Engineer: The binder covers a mostly loop surface, edged by strand residues, on a bacterial thermonuclease family protein.

The target sequence is: MIGTLLVCATLLAVDGDTIKCDGVNMRDMGDGAPFVSGYDAPETRGAKCQQELELGRAATAALNDLLRSGAQVYASGEVDRYDRPLVWVRMPDGSAAGSALMAEGLARPWAPGYDADWC

The starting 90-residue minibinder is: KKYSVEEIKVMLLIVRMLAKKKGKGLLKLYKNNLKNVLKKAGSDENFKKAEAEAKGDDDKPPTPEEKAEVKKILEMVKDNKLLSMLQQYQ

A model of the two together, with the target as the first chain:
Amino acid sequence: MIGTLLVCATLLAVDGDTIKCDGVNMRDMGDGAPFVSGYDAPETRGAKCQQELELGRAATAALNDLLRSGAQVYASGEVDRYDRPLVWVRMPDGSAAGSALMAEGLARPWAPGYDADWC
Amino acid sequence: KKYSVEEIKVMLLIVRMLAKKKGKGLLKLYKNNLKNVLKKAGSDENFKKAEAEAKGDDDKPPTPEEKAEVKKILEMVKDNKLLSMLQQYQ
Repeated sequence: MIGTLLVCATLLAVDGDTIKCDGVNMRDMGDGAPFVSGYDAPETRGAKCQQELELGRAATAALNDLLRSGAQVYASGEVDRYDRPLVWVRMPDGSAAGSALMAEGLARPWAPGYDADWC
Repeated sequence: KKYSVEEIKVMLLIVRMLAKKKGKGLLKLYKNNLKNVLKKAGSDENFKKAEAEAKGDDDKPPTPEEKAEVKKILEMVKDNKLLSMLQQYQ
């Protein structure tokens, strides 16, 4: 599904799988689908070890760089349990920003039942 | 590329109908998105006028007349003109 293109007056990465568009946190799903699949990035504020914190900072910076390079945000029309819009962040070539993060070891595939262990 | 007040009122009605189908939280998101799109198109003042002139109660159900108008416009969305307005920011 392509989704609805969002035009954000302000746009930045909050962490490797979360962006903020006009003050609204949104969960990036990569190539996934709402409630079915996506990706997980290491935490910064909730990091459980130094390695997770360092990877989380790297993932955040990488997603931010992709946003500055022209990645676009598409709203799925769904929200998660925290009321964040679920979105797809896509690079100008059509590929998912989350896939680029996974290729660099800065994110992992997510599905229901996933248990994060970045340490 | 500039849009009239009347054209923007139609866009606001479409946003209200689509957001109600998908939940109340999305209305604010899609309305803010339309504002940003129209600001880039140089239509910010007409957006403000259209918003002020529209029925501003987003919690009210659409009237039968508004629903009929949306259906006509959605049939015209198969027409490339309205889709082109949404795509000019890609």

How do they meet?

Analyst: The binder's second helix lies along the target's L5 to V7 stretch and also reaches target D22, G77 and P85. Every structure and outcome here is computed rather than measured, however plausible it sounds. Each candidate carries binder mutations and is compared with the parent sequence, meaning the best design so far.

Engineer: I need a binder at least as good as the parent sequence. Does V37A clear that bar?

Analyst: No, it is predicted to fall short. Binder V37, on the second helix, rests against target V7, and with alanine there is no reliable model of the complex. The shorter side chain probably leaves that hydrophobic contact underfilled.

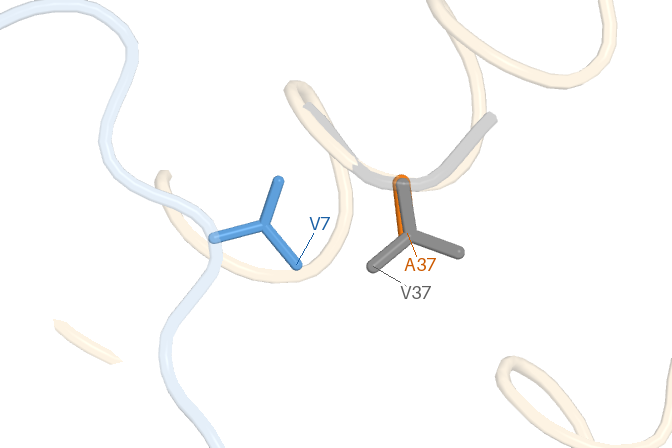
V37A is shown beside target V7, with the old side chain in gray, the new one in orange and target residues in blue. Each close-up shows one of several predicted models, with close polar atoms joined by dashes; the text counts only contacts that most of the models share.

Engineer: Any binding penalty from N33V?

Analyst: Yes, a predicted penalty. Binder N33, also on the second helix, hydrogen bonds to the backbone of target L5 and V7 and leans on L6. The valine candidate has no dependable bound position, likely because a hydrocarbon side chain cannot make those bonds.

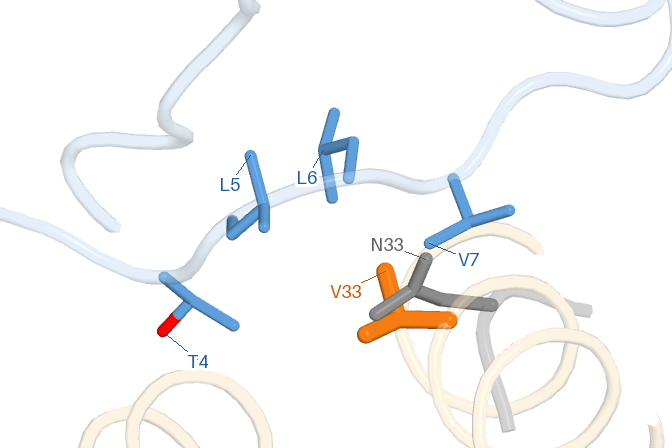
N33V is overlaid on the parent's pose beside target T4, L5, L6 and V7.

Engineer: Tell me if S4T+K22H+A54D compromises binding.

Analyst: It doesn't; it strengthens predicted binding, and this becomes the parent sequence. All three mutations lie in loops. Binder K22 only grazes target G77, whereas H22 settles against it, and a flat ring may suit the exposed backbone of a glycine. Positions 4 and 54 make no lasting target contact before or after, though histidine's share of the gain isn't isolated.

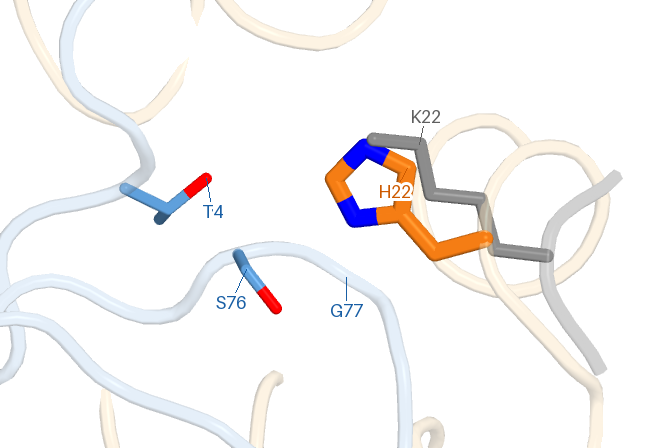
K22H is shown with target T4, S76 and G77.

Engineer: True or false: the L26A candidate binds less tightly than the parent sequence.

Analyst: True, far less tightly in the prediction. Binder L26, on the second helix, lies against target G77, and the alanine version cannot be placed with confidence. Glycine offers no side chain, so the binder probably has to supply the bulk that fills this spot.

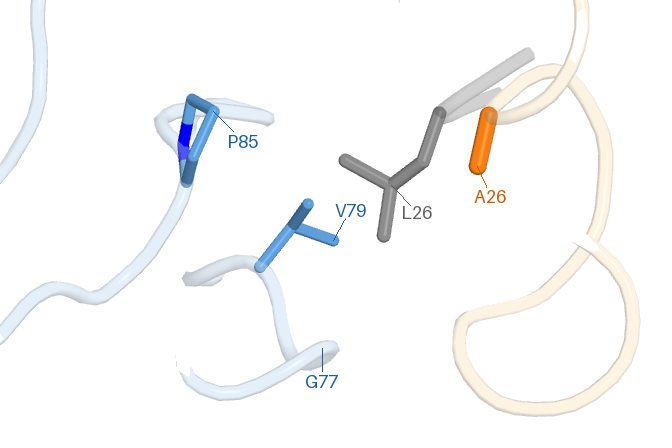
L26A is overlaid on the parent's pose near target G77, V79 and P85.

Engineer: Is Y30S+M85S+Q88S at least as good as the parent sequence?

Analyst: No, it is predicted to fall far short, with no trustworthy pose. In the parent, binder Y30 on the second helix brushes target T4, A75 and G77. On the fifth helix, M85 meets target T4, and Q88 meets G3 and T4. Three small serines probably strip away too much contact surface, but the blame can't be divided.

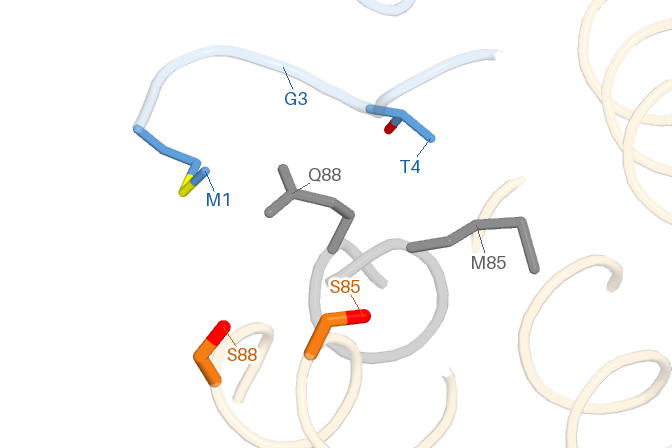
Q88S and M85S are overlaid on the parent's pose by target M1, G3 and T4.

Engineer: Does L18Q+L26I+N32K carry a binding penalty?

Analyst: Yes, the prediction shows one, and the placement becomes uncertain. Binder L18, on the first helix, only skims target T4. Isoleucine branches closer to the backbone than leucine and may fit target G77 less well. Binder N32 hydrogen bonds to target D22; lysine could in principle pair with that aspartate, but this combination shows no benefit.

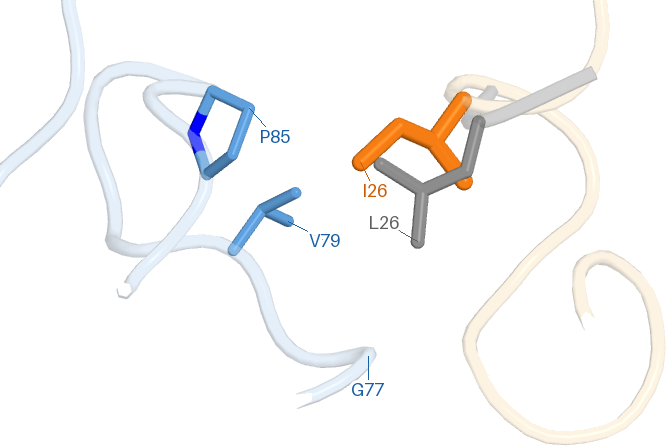
L26I is overlaid on the parent's pose near target G77, V79 and P85.

Engineer: Tell me whether N32Q+N33Q+Q88D compromises binding.

Analyst: Yes, predicted binding is compromised, and no convincing complex emerges. Glutamine keeps the amide but adds a carbon, which may misalign the bonds from binder position 32 to target D22 and from 33 to the target backbone. Aspartate also puts a charge where Q88 meets target G3 and T4. Any of these could contribute.

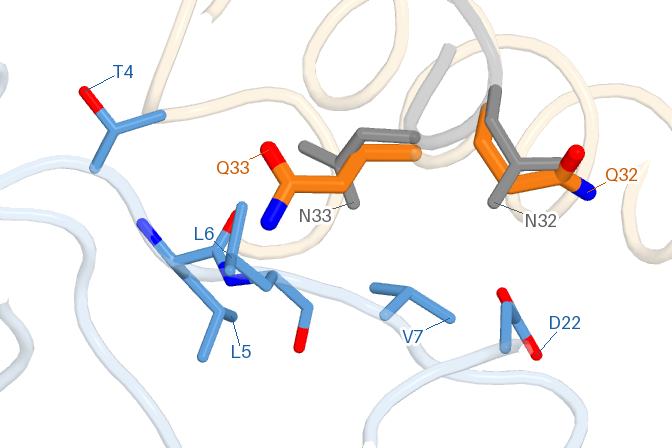
N33Q and N32Q are overlaid on the parent's pose beside target T4 to V7 and D22.

Engineer: True or false: Q88Y binds less tightly than the parent sequence.

Analyst: True, according to the prediction. Binder Q88 fits against target G3 and T4, while the tyrosine candidate has no well-defined pose. A large, rigid ring may be hard to accommodate there.

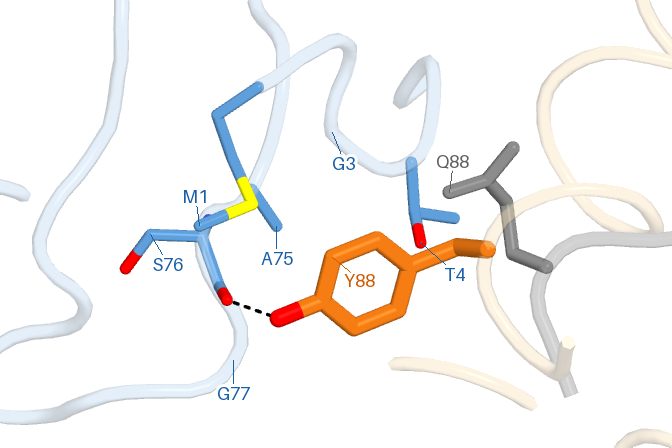
Q88Y is shown with target M1, G3, T4 and A75 to G77.

Engineer: Does M17Y+N33T+Q88N at least match the parent sequence?

Analyst: No, it is predicted to fall well short, and its placement is unreliable. Binder M17, on the first helix, has no regular target contact, and Q88N shortens the side chain beside target G3 and T4. Threonine at 33 can hydrogen bond but lacks asparagine's amide for gripping the backbone of target L5 and V7. That makes it a suspect, though it isn't tested alone.

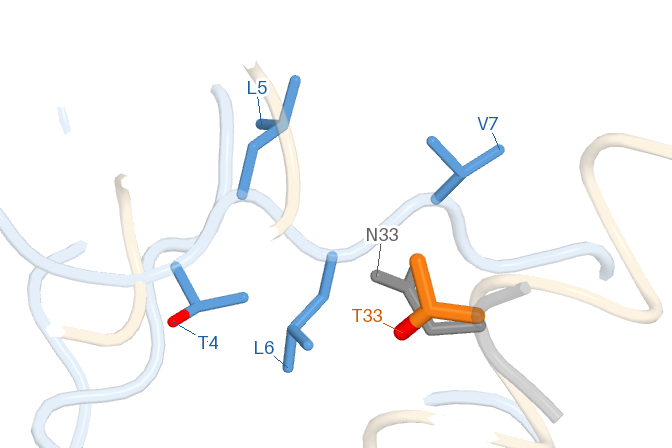
N33T is overlaid on the parent's pose beside target T4, L5, L6 and V7.

Engineer: Any binding penalty from V37L+M85F+Q88N?

Analyst: None; it's a predicted bonus, and this is the new parent sequence. Binder L37 keeps the contact with target V7 and F85 the one with T4, while N88 still meets T4 but has less to do with G3. The larger hydrophobic side chains may fill their spaces better, though no mutation earns the credit alone. Q88N also appears in the previous candidate, so it is evidently tolerable in the right company.

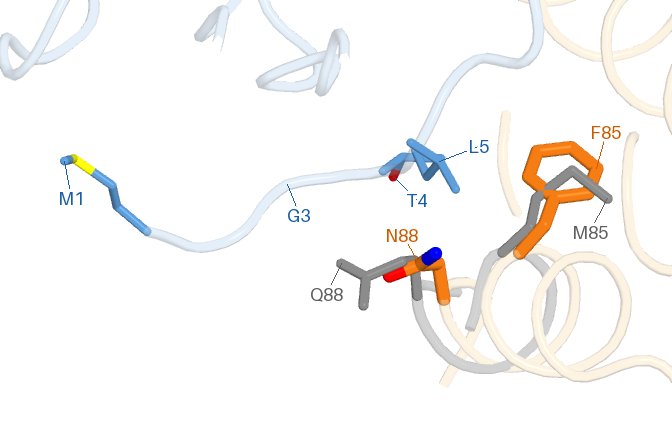
Q88N and M85F are shown with target M1, G3, T4 and L5.

Engineer: Tell me if Y89F compromises binding.

Analyst: It doesn't; modelled binding strengthens, and F89 joins the parent sequence. The mutation removes a hydroxyl on the fifth helix. Neither ring touches the target consistently, so the contacts don't explain the gain.

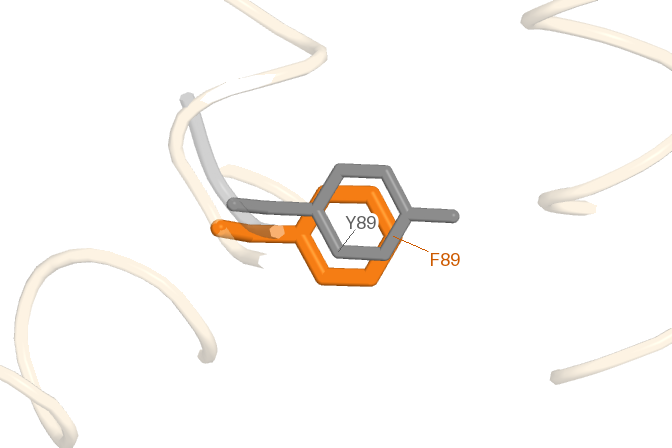
Y89F is shown with no target residue close enough to draw.

Engineer: True or false: K81M+F85L+N88Q binds less tightly than the parent sequence.

Analyst: True, and the predicted drop is large. On the fifth helix, M81 touches target L5 as lysine does, and L85 still touches T4. Q88 even gains a hydrogen bond to T4, where N88 makes only light contact. Losing the broad ring at 85 may matter, but the contacts don't account for the drop, and an extra hydrogen bond is no guarantee of improvement.

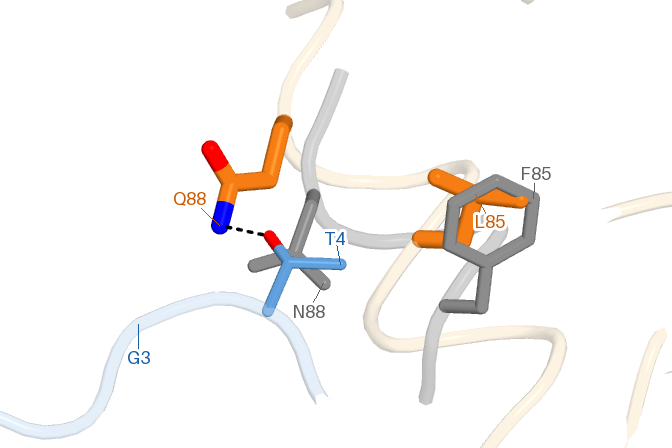
N88Q and F85L are shown beside target G3 and T4.

Engineer: I still need to equal the parent sequence. Does H22K+L29E+F85R clear that bar?

Analyst: No, it misses by a wide margin in the prediction, with no credible pose. Binder L29, on the second helix, nestles among target L6, M26 and P85, a nonpolar patch where burying glutamate is likely costly. The rings of binder H22 against target G77 and F85 against T4 also give way to flexible, charged side chains, so the causes are entangled.

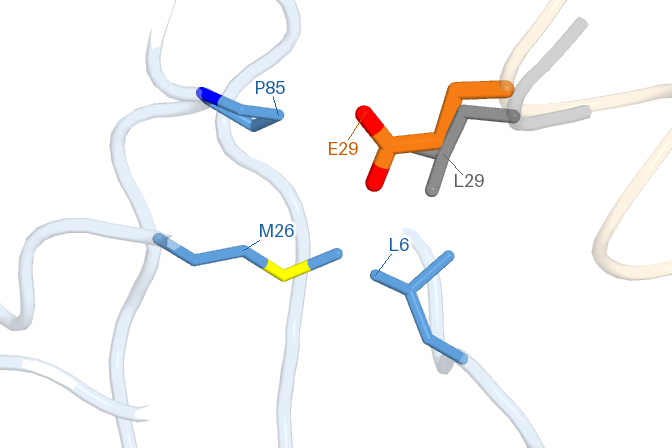
L29E is overlaid on the parent's pose among target L6, M26 and P85.

Engineer: Is there a binding penalty from A41S+E66Q+K81L?

Analyst: None; the prediction improves, and all three enter the parent sequence. Binder positions 41, on the second helix, and 66, on the fourth, stay out of regular contact with the target. L81 actually touches target L5 less than lysine does. An effect on the binder's own fold or charge is possible, but the contacts leave this unexplained.

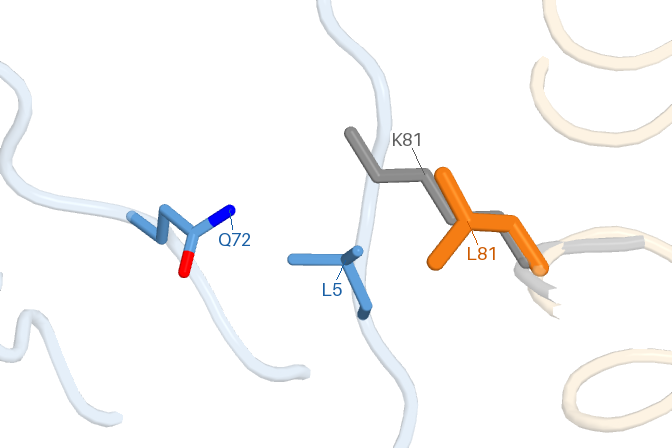
K81L is shown near target L5 and Q72.

Engineer: Tell me whether H22K+L37V+N88Q compromises binding.

Analyst: Yes, severely, in the prediction. All three restore starting residues. Binder K22 only grazes target G77, V37 still meets V7, and Q88 adds a hydrogen bond to T4. Elsewhere, binder K40 gains contact with target V7, but G23 loses its backbone hydrogen bond to G77, L26 loses target P85, and L29 loses target M26. That suggests the binder sits differently, giving up more than it gains.

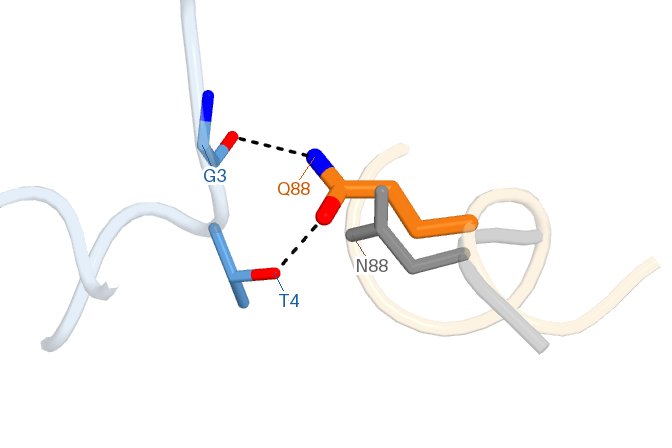
N88Q is shown beside target G3 and T4.

Engineer: True or false: L29I+N32I+N33K binds less tightly than the parent sequence.

Analyst: True, much less tightly as modelled, and the pose is in doubt. Isoleucine reshapes the binder's contact with target L6, M26 and P85 at position 29, and cannot hydrogen bond to target D22 at 32. Lysine is probably a poor substitute for N33's amide against the target backbone. The combination likely disrupts the middle of the interface.

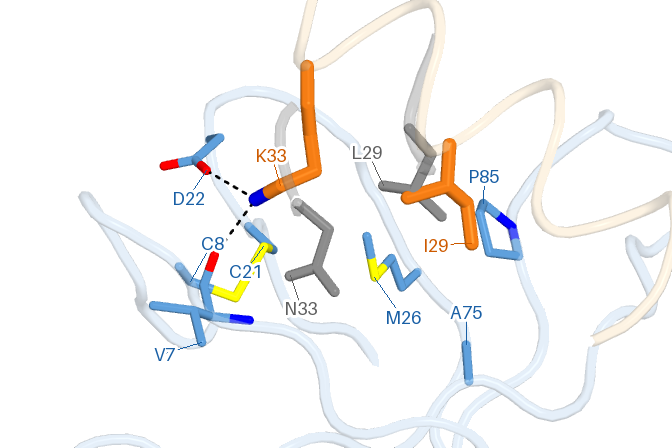
L29I and N33K are shown near target V7, D22, M26 and P85.

Engineer: Does H22F+L37M+L81M come up to the parent sequence's standard?

Analyst: No, it is predicted to fall far below it, without a secure placement. Phenylalanine keeps a ring at binder position 22, by target G77, but lacks histidine's polar nitrogens. Flexible methionines replace the leucines that meet target V7 and brush L5. Hydrophobic character alone seems insufficient, though the responsible mutation is unknown.

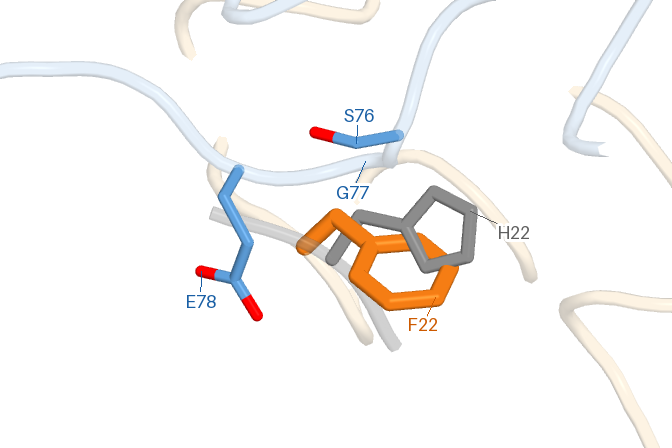
H22F is shown beside target S76, G77 and E78.

Engineer: Which design comes out best overall?

Analyst: The one carrying S4T+K22H+V37L+A41S+A54D+E66Q+K81L+M85F+Q88N+Y89F. Its predicted binding is far better than the starting design's, and its interface is modelled with confidence.

Its sequence is: KKYTVEEIKVMLLIVRMLAKKHGKGLLKLYKNNLKNLLKKSGSDENFKKAEAEDKGDDDKPPTPEQKAEVKKILEMVKDNLLLSFLQNFQ

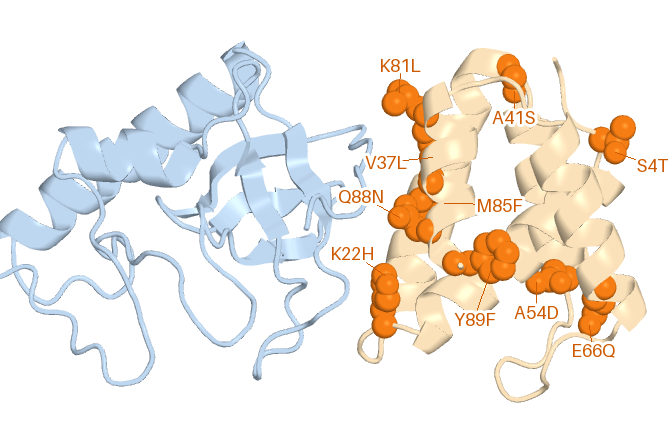
The final complex shows the target in pale blue, the binder in pale orange and the side chains that differ from the start as orange spheres.

Engineer: So what does this target want from a binder?

Analyst: The predictions favor short amides along the second helix. Binder N33 bonds to the backbone of target L5 and V7, N32 to target D22, and N36 to both D22 and the V7 backbone. Every candidate replacing N33 fares worse, though only valine is tested alone.

Around those, they favor well-fitted hydrophobic side chains: binder L26 against target G77, V79 and P85, L29 against L6, M26 and P85, Y30 against L6, and L37 against V7. At the edges, binder H22 lies on target G77 while G23 bonds to its backbone, and F85 and N88 cover target T4. The support for H22, L37, F85 and N88 comes from combined mutations.

Single mutations argue against alanine at binder positions 26 and 37, valine at 33 and tyrosine at 88. More tentatively, the predictions disfavor charges at 29 and 85, lysine at 22, and giving up a snug overall fit for an extra hydrogen bond to target T4.